Scientist: The target is a bacterial regulator of ribonuclease activity B domain-containing protein: MISLQSLHDLFENMRSAPQVDVSARLLWGYFFFGETSEPLELLAEELERLGYTVVRLELTDDEFSYVLHVELIEHHTPQSLFDRNSELEALAAVHEGISYDGMDVGPVS

The starting nanobody, numbered sequentially, is: DVQLVESGGGLVQPGGSLRLSCAASESRSGFPSKAWYRQGPGEQRELVAVIKSDGSTEYADSVKGRFTISRDNAKNMVYLLMSNLRPEDTAVYYCNRNWNFPWGQGTQVTVSS

Modelled complex:
């Protein structure tokens, strides 16, 4: 699990960047890996019901696994992101062969 | 699209060391898995090392014990420390998000015999 300190460090790095306003709604991406696509398809449907946008579900370039990439425009603090990561890890754990692989963030385009 | 930019390659003698760097050239930050790949002359691209979001690592058997992948979250950087280099490590090295396309330019590592 990504530590709260790592999330504090992420936010500190973003505060030093002129194009990112950490107090704003930003485009957050969340990533999952799976051995097969079917459990990820079910997870994607559940995430869509929760308001996420599915960006991709496809085989990785090295063909070892499948990746699910979802996005949500929202605001986070280090603590709220830590809590979200815990929720997403738990959601992934319901399905065999799925792991939660963290998140990225950037400005809303 | 996120663009990852590789650097740190060069010419080195067998037994030598190099540190490769991988930086995001776009405004996105975060902790999805990152990986180093390499492609030698006339070869297919192969996975070298992975660092997962929780900081755990995996290595190809051919480099295990000699290469170390690491991450600096405060700088949004990923590194590959290569030690005890051999001629067969000669390749273009690429950094990627394990599924992220397109590939960057890569950085050339040449180990002289």
């Amino acid at each position: 699990m990504i530590s709260l300190q790592s999330l504090h460090d992420l936010f500190e790095n973003m505060r030093s960047a002129p194009q990112v306003d950490v107090s704003a709604r930003l485009l957050w991406g969340y990533f999952f890996f799976g051995e097969t696509s079917e459990p990820l398809e079910l997870l994607a449907e559940e995430l869509e019901r929760l308001g996420y946008t599915v960006v991709r579900l496809e085989l990785t370039d090295d063909e070892f696994s499948y990746v699910l990439h979802v996005e949500l425009i929202e605001h986070h603090t280090p603590q709220s992101l830590f809590d979200r990561n815990s929720e997403l890890e738990a959601l992934a754990a319901v399905h065999e062969g799925i792991s939660y692989d963290g998140m990225d963030v950037g400005p809303v385009s | 699209d996120v663009q990852l930019v590789e650097s740190g390659g060069g010419l080195v003698q067998p037994g030598g060391s190099l540190r490769l760097s991988c930086a995001a050239s776009e405004s996105r930050s975060g902790f999805p898995s990152k990986a180093w790949y390499r492609q030698g002359p006339g070869e297919q691209r192969e996975l070298v090392a992975v660092i997962k979001s929780d900081g755990s690592t995996e290595y190809a058997d051919s480099v295990k014990g000699r290469f170390t992948i690491s991450r600096d979250n405060a700088k949004n950087m990923v590194y590959l420390l290569m030690s005890n280099l051999r001629p067969e490590d000669t390749a273009v090295y690429y950094c990627n998000r394990n599924w992220n396309f397109p590939w960057g330019q890569g950085t050339q590592v040449t180990v002289s015999s």

Colleague: All structures and outcomes here are computed, not measured.

Scientist: With G30W, F31H and S33V in CDR1, is binding tightened or loosened?

Colleague: Greatly loosened, by the prediction, with no reliable pose left. In the starting design, binder Phe31 nestles against target Ile2, Ser6, Leu7, Leu10 and Met103, while binder Ser33 hydrogen-bonds to target Asp101. Histidine is more polar than phenylalanine, valine has no hydroxyl, and tryptophan needs far more room than glycine. Any of these could be responsible.

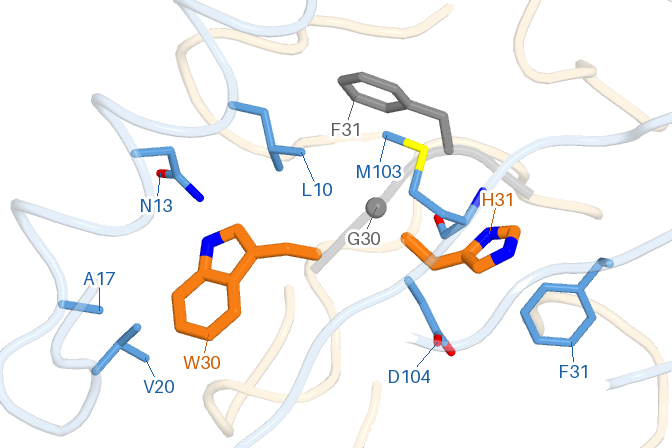
F31H and G30W near target Leu10, Met103 and Asp104, with old side chains gray, new ones orange and target residues blue. Here and below, any dashes link polar atoms that lie close in one sampled model; a bond that most other predictions lack is treated as absent in the text.

Scientist: Does R28P make the association less stable?

Colleague: Yes, it is predicted to become less stable. Binder Arg28 forms a salt bridge with target Asp104 and hydrogen-bonds to the target's Leu27 backbone. Proline does neither, lying against target Met14, Val20 and Val105 instead. Binder Ser29 also loses its backbone hydrogen bond to Val105, so the rigid ring may distort CDR1.

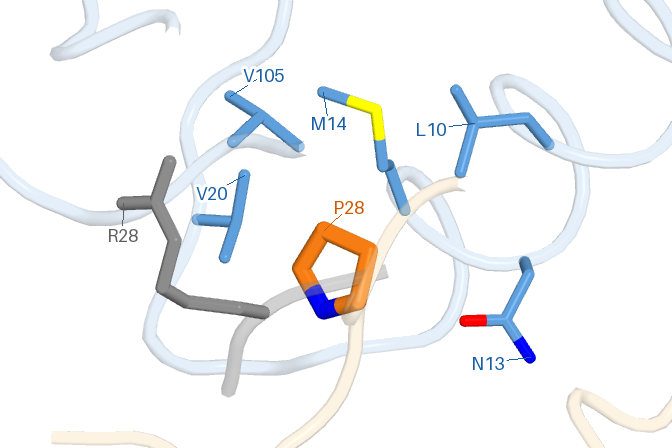
R28P near target Met14, Val20 and Val105, with the old binder laid onto the new pose.

Scientist: Say we engineer S29A into the binder. Gain, loss, or no real change?

Colleague: No real change in predicted binding, so the starting design remains the current lead. Alanine keeps the backbone hydrogen bond to target Val105, and the serine hydroxyl appears dispensable.

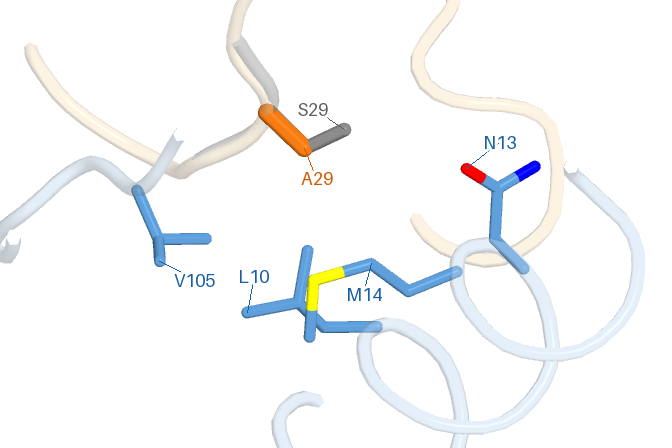
S29A beside target Asn13, Met14 and Val105.

Scientist: Give a verdict on R28N with S53L: tighter, looser, or same binding?

Colleague: Much looser, as modelled, and the variant has no dependable pose. Asparagine lacks the charge and reach that binder Arg28 offers target Asp104. In CDR2, leucine might crowd target Ile2 and Asp101, where Ser53 rests, but the two effects can't be separated here.

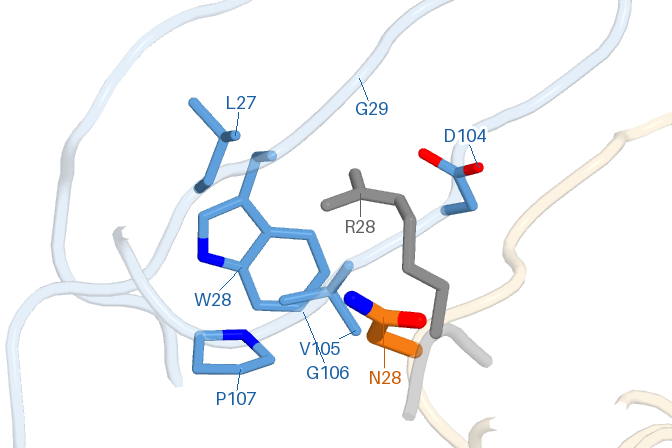
R28N near target Leu27, Asp104 and Val105, with the variant laid onto the earlier design's pose.

Scientist: Will F31Y and S53M let the binder engage the target more strongly?

Colleague: No, about as strongly, the prediction says, and neither is kept. Binder Tyr31 retains the hydrophobic contacts and hydrogen-bonds to the target's Ser6 backbone, while framework Asn73 loses its bond to Ser6. Binder Met53 extends to target Tyr100 and Gly102, so a longer, flexible side chain evidently fits there.

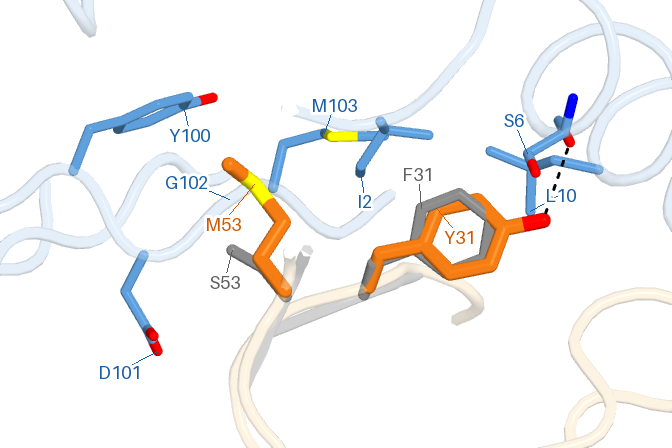
F31Y and S53M among target Ile2, Ser6, Tyr100 and Met103.

Scientist: With R28N alone, is binding tightened or loosened?

Colleague: Loosened, by the look of the model. Binder Asn28 only grazes target Val105, giving up the arginine's bonds to target Asp104 and Leu27. Binder Arg97 also slips off target Phe31, and binder Asn73 loses its bond to target Ser6. The shorter, neutral side chain seems a poorer anchor in this setting.

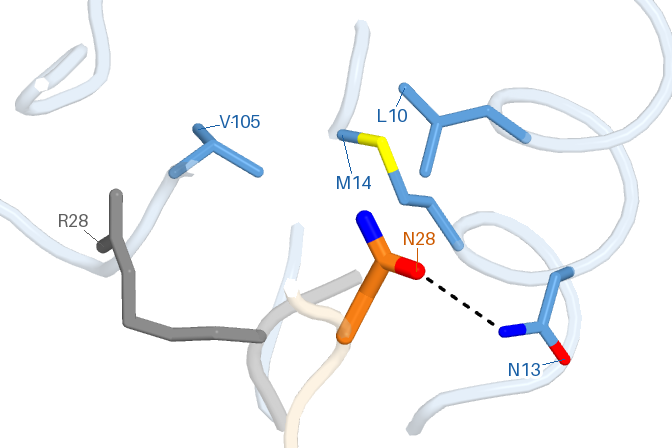
R28N near target Met14 and Val105, with the old binder laid onto the new pose.

Scientist: Does S29Y make the association less stable?

Colleague: No, it is predicted to become more stable, and this variant becomes the current lead. Binder Tyr29 keeps the backbone bond to target Val105 and lays its ring against target Asn13, Met14, Ala17 and Val20. Covering that largely nonpolar patch, beyond the reach of serine or alanine, probably explains the gain. Binder Asn73 also switches its hydrogen bond from target Ser6 to Asn13.

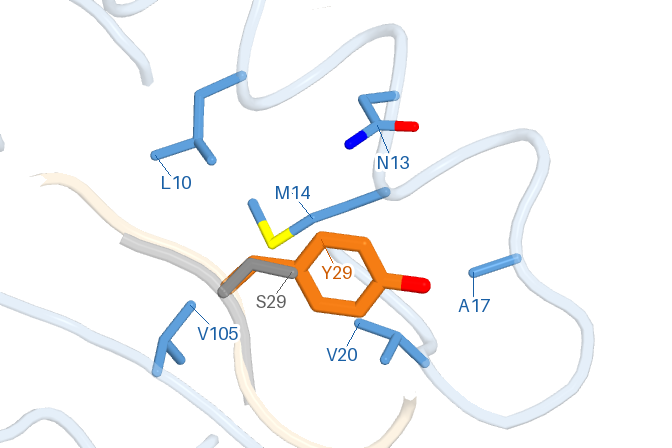
S29Y against target Asn13, Met14, Ala17 and Val20.

Scientist: Say we introduce Y29G, S53T and N100T. Gain, loss, or no real change?

Colleague: A predicted loss. Binder Gly29 still bonds to target Val105 but uncovers the patch under the tyrosine, which is the likeliest cause. Binder Thr53 keeps target Asp101 but loses Ile2, and Thr100 in CDR3 picks up target Phe33. Binder Arg28 also loses its bond to target Leu27.

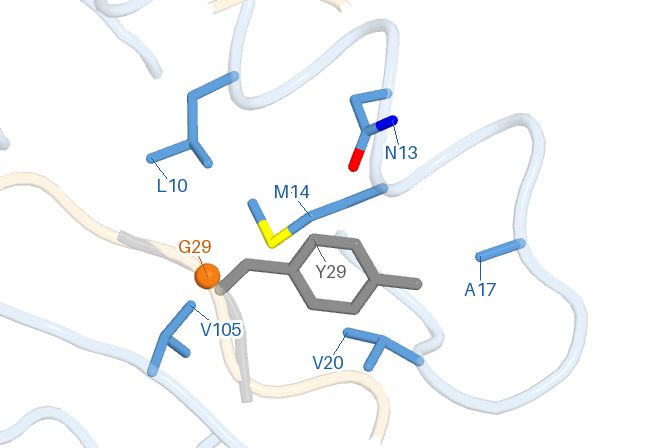
Y29G beside target Asn13, Met14, Ala17 and Val20.

Scientist: Your verdict on S27Y: tighter, looser, or the same?

Colleague: The same, as computed, so it isn't carried forward. Binder Ser27 only skims the target around Gln19 and Pro107. Tyrosine rests on target Gln19, while binder Arg28 loses some packing against target Asp104. A ring seems to add little at this edge of the interface.

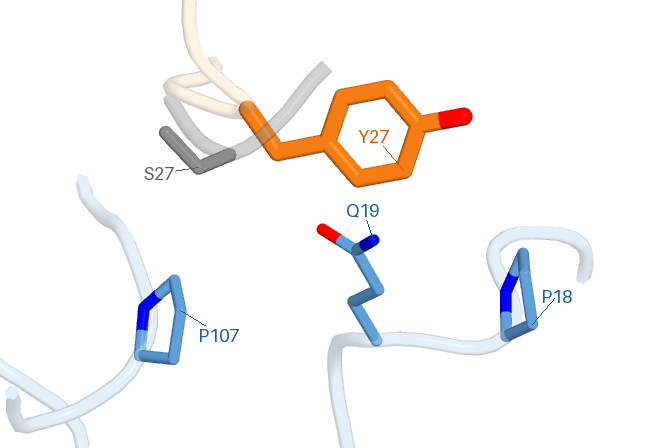
S27Y near target Pro18, Gln19 and Pro107.

Scientist: Will R28S and Y29H let the binder engage more strongly?

Colleague: No, less strongly, according to the prediction. Binder Ser28 loses the salt bridge to target Asp104. Binder His29 hydrogen-bonds to target Asn13 and touches Leu10 and Met14, but no longer covers Ala17 or Val20. Both the missing charge and the smaller ring could contribute.

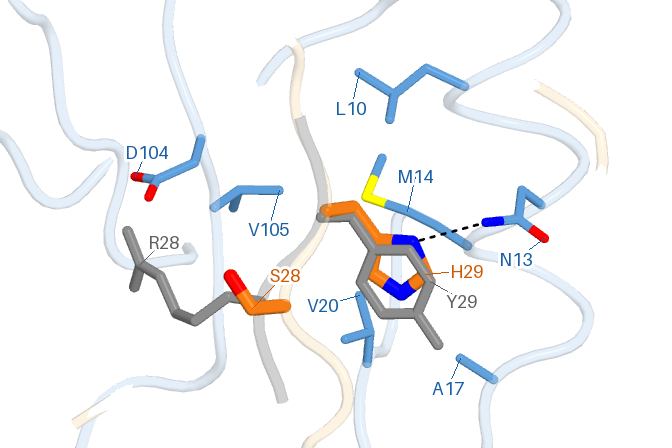
Y29H and R28S near target Asn13, Met14, Val20 and Asp104.

Scientist: With S33P, S53R and F101I, is binding tightened or loosened?

Colleague: Sharply loosened in the model, which finds no convincing pose. Binder Ser33 bonds to target Asp101 through both backbone and side chain, and proline has neither an amide hydrogen nor a hydroxyl. That makes it a suspect, though binder Arg53 could also fit badly beside target Ile2. Binder Phe101 has only a glancing contact with target Arg56 to lose.

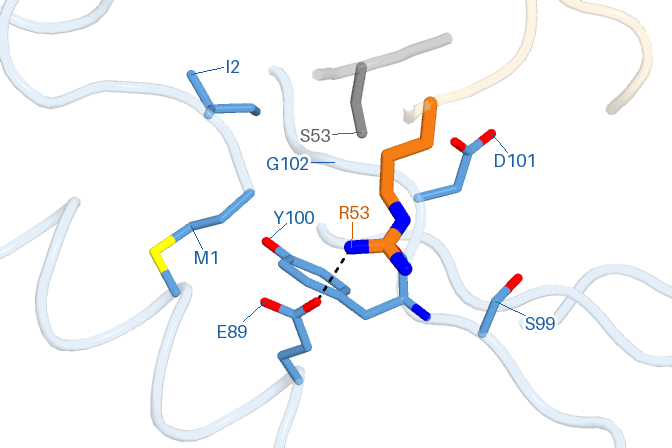
S53R near target Ile2, Tyr100 and Asp101.

Scientist: Does R28F make the association less stable?

Colleague: Yes, predicted stability falls. Binder Phe28 touches target Gly106 but can't reproduce the arginine's bonds to target Asp104 and Leu27. Binder Ser27 settles onto target Pro107, yet bulk apparently doesn't substitute for those polar contacts.

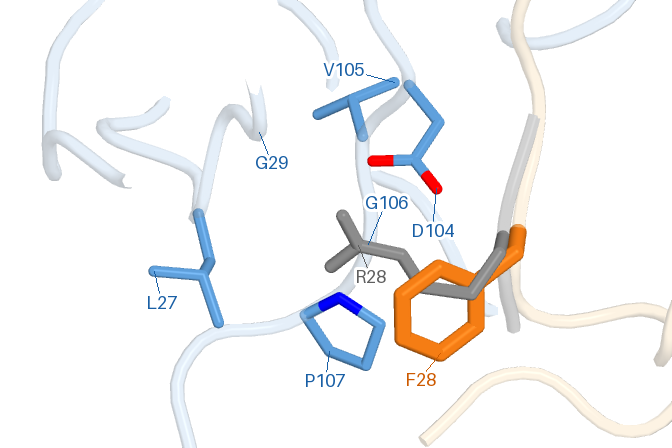
R28F near target Leu27, Asp104 and Gly106.

Scientist: Say we combine R28N with N98M. Gain, loss, or no real change?

Colleague: A predicted gain, and both mutations enter the current lead. Binder Asn28 trades the salt bridge for a hydrogen bond to target Asp104. In CDR3, Met98 rests on target Phe33 as the asparagine did, and adds a backbone hydrogen bond to target Asp61. Binder Arg97 gains packing against Asp104. Methionine should suit an aromatic neighbour, and R28N alone was unfavourable, but that was without Tyr29, so the credit stays with the pair.

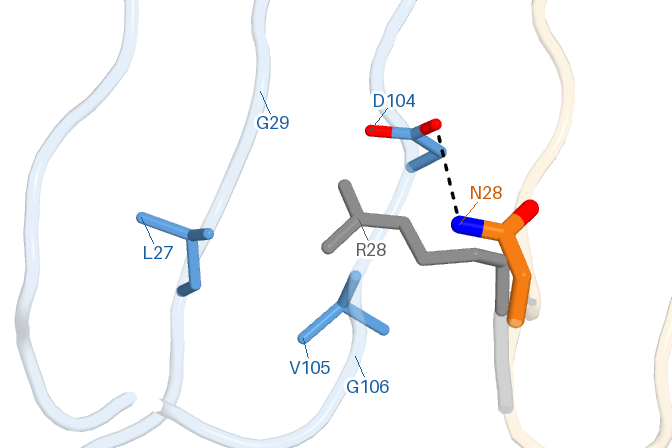
R28N near target Leu27, Asp104 and Val105.

Scientist: Give a verdict on W99G, N100L and F101R in CDR3.

Colleague: Tighter, as predicted, and all three join the current lead. Binder Trp99 covered target Phe31, Phe33, Thr60 and Val67. Glycine gives that up and makes a backbone hydrogen bond to target Asp61, while binder Leu100 takes over Phe31 and Val67, where the asparagine had no steady contact. Binder Arg101 forms a salt bridge with Asp61, and framework Tyr37 hydrogen-bonds to target Asp62. The loop seems to resettle as a unit, matching both the hydrophobic strands and the acidic loop beside them.

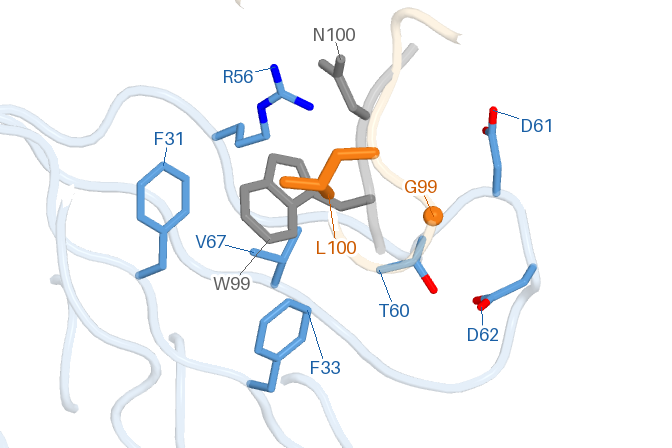
W99G and N100L near target Phe31, Phe33, Asp61 and Val67.

Scientist: Will P32F and S53T let the binder engage more strongly?

Colleague: Yes, more strongly in the model, so the current lead takes both. Binder Thr53 touches target Asp101 as well as Ile2, binder Leu100 gains target Phe33, and binder Asn73 gains target Asp9. However, binder Phe32 only brushes the target, whereas proline sat against target Phe31, Met103 and Asp104, and binder Asn28 lets go of Asp104. The contacts don't clearly explain this improvement.

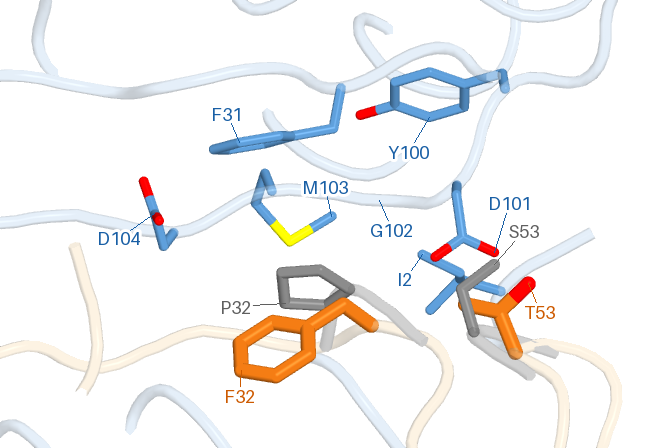
S53T and P32F near target Ile2, Asp101, Met103 and Asp104.

Scientist: With G30S and R97M, is binding tightened or loosened?

Colleague: Greatly loosened, by the look of the prediction. Binder Arg97 lies on target Phe31 and forms a salt bridge with target Asp104, whereas methionine makes no lasting contact. Binder Ser30 touches Asp104 and binder Phe32 gains packing, without making up the difference. Losing the charge pair is a plausible cause, though replacing glycine may also strain CDR1.

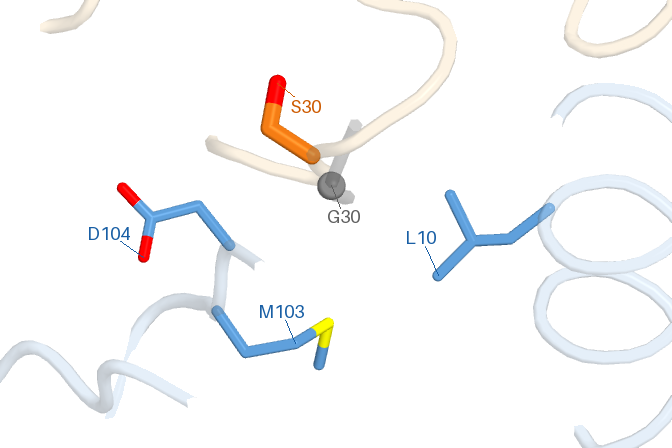
G30S near target Leu10, Met103 and Asp104.

Scientist: Do Y29S, G99Y and R101L make the association less stable?

Colleague: Yes, it is expected to be less stable. Binder Ser29 uncovers the patch around target Met14, and binder Leu101 loses the arginine's salt bridges, which in the current lead reach target Glu58 as well as Asp61. Binder Tyr99 touches target Asp62 but loses the backbone bond to Asp61. Binder Tyr37 and Leu100 shed contacts too, so the cost is probably shared.

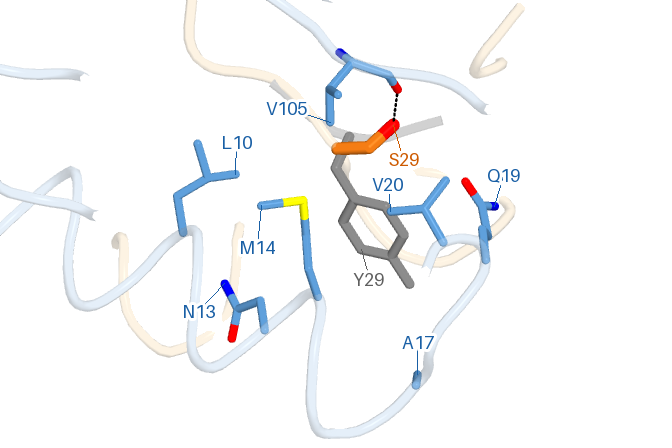
Y29S beside target Asn13, Met14, Ala17 and Val20.

Scientist: Which design comes out best overall?

Colleague: The one carrying R28N, S29Y, P32F, S53T, N98M, W99G, N100L and F101R. It has a confidently modelled interface and is predicted to bind far better than the start: DVQLVESGGGLVQPGGSLRLSCAASESNYGFFSKAWYRQGPGEQRELVAVIKTDGSTEYADSVKGRFTISRDNAKNMVYLLMSNLRPEDTAVYYCNRMGLRPWGQGTQVTVSS

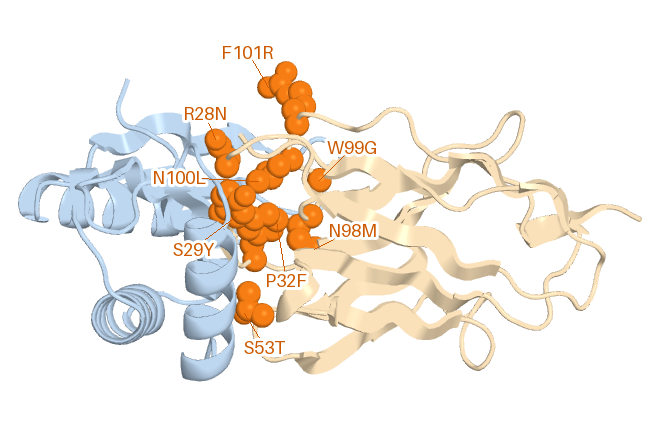
The whole final complex, with the target pale blue, the binder pale orange and side chains that differ from the start as orange spheres.

Scientist: What does this target want from a binder?

Colleague: In CDR1, the predictions favor a large aromatic at 29 over target Met14, Ala17 and Val20, the only gain traced to a single mutation. They also favor keeping phenylalanine or tyrosine at 31 beside target Ile2 and Ser6, serine at 33 for target Asp101, and the backbone bonds to target Met103 and Val105. Threonine fits at 53 in CDR2.

In CDR3, they favor arginine at 97 for target Asp104, hydrophobic side chains at 98 and 100 against target Phe31, Phe33 and Val67, glycine at 99, and arginine at 101 for target Glu58 and Asp61. Those preferences come from combined mutations, so each is less certain alone.

The predictions argue against proline or phenylalanine at 28, and against shrinking Tyr29. Every variant that replaces Gly30 or Ser33, or removes a CDR3 arginine, also fares worse, though always alongside other changes.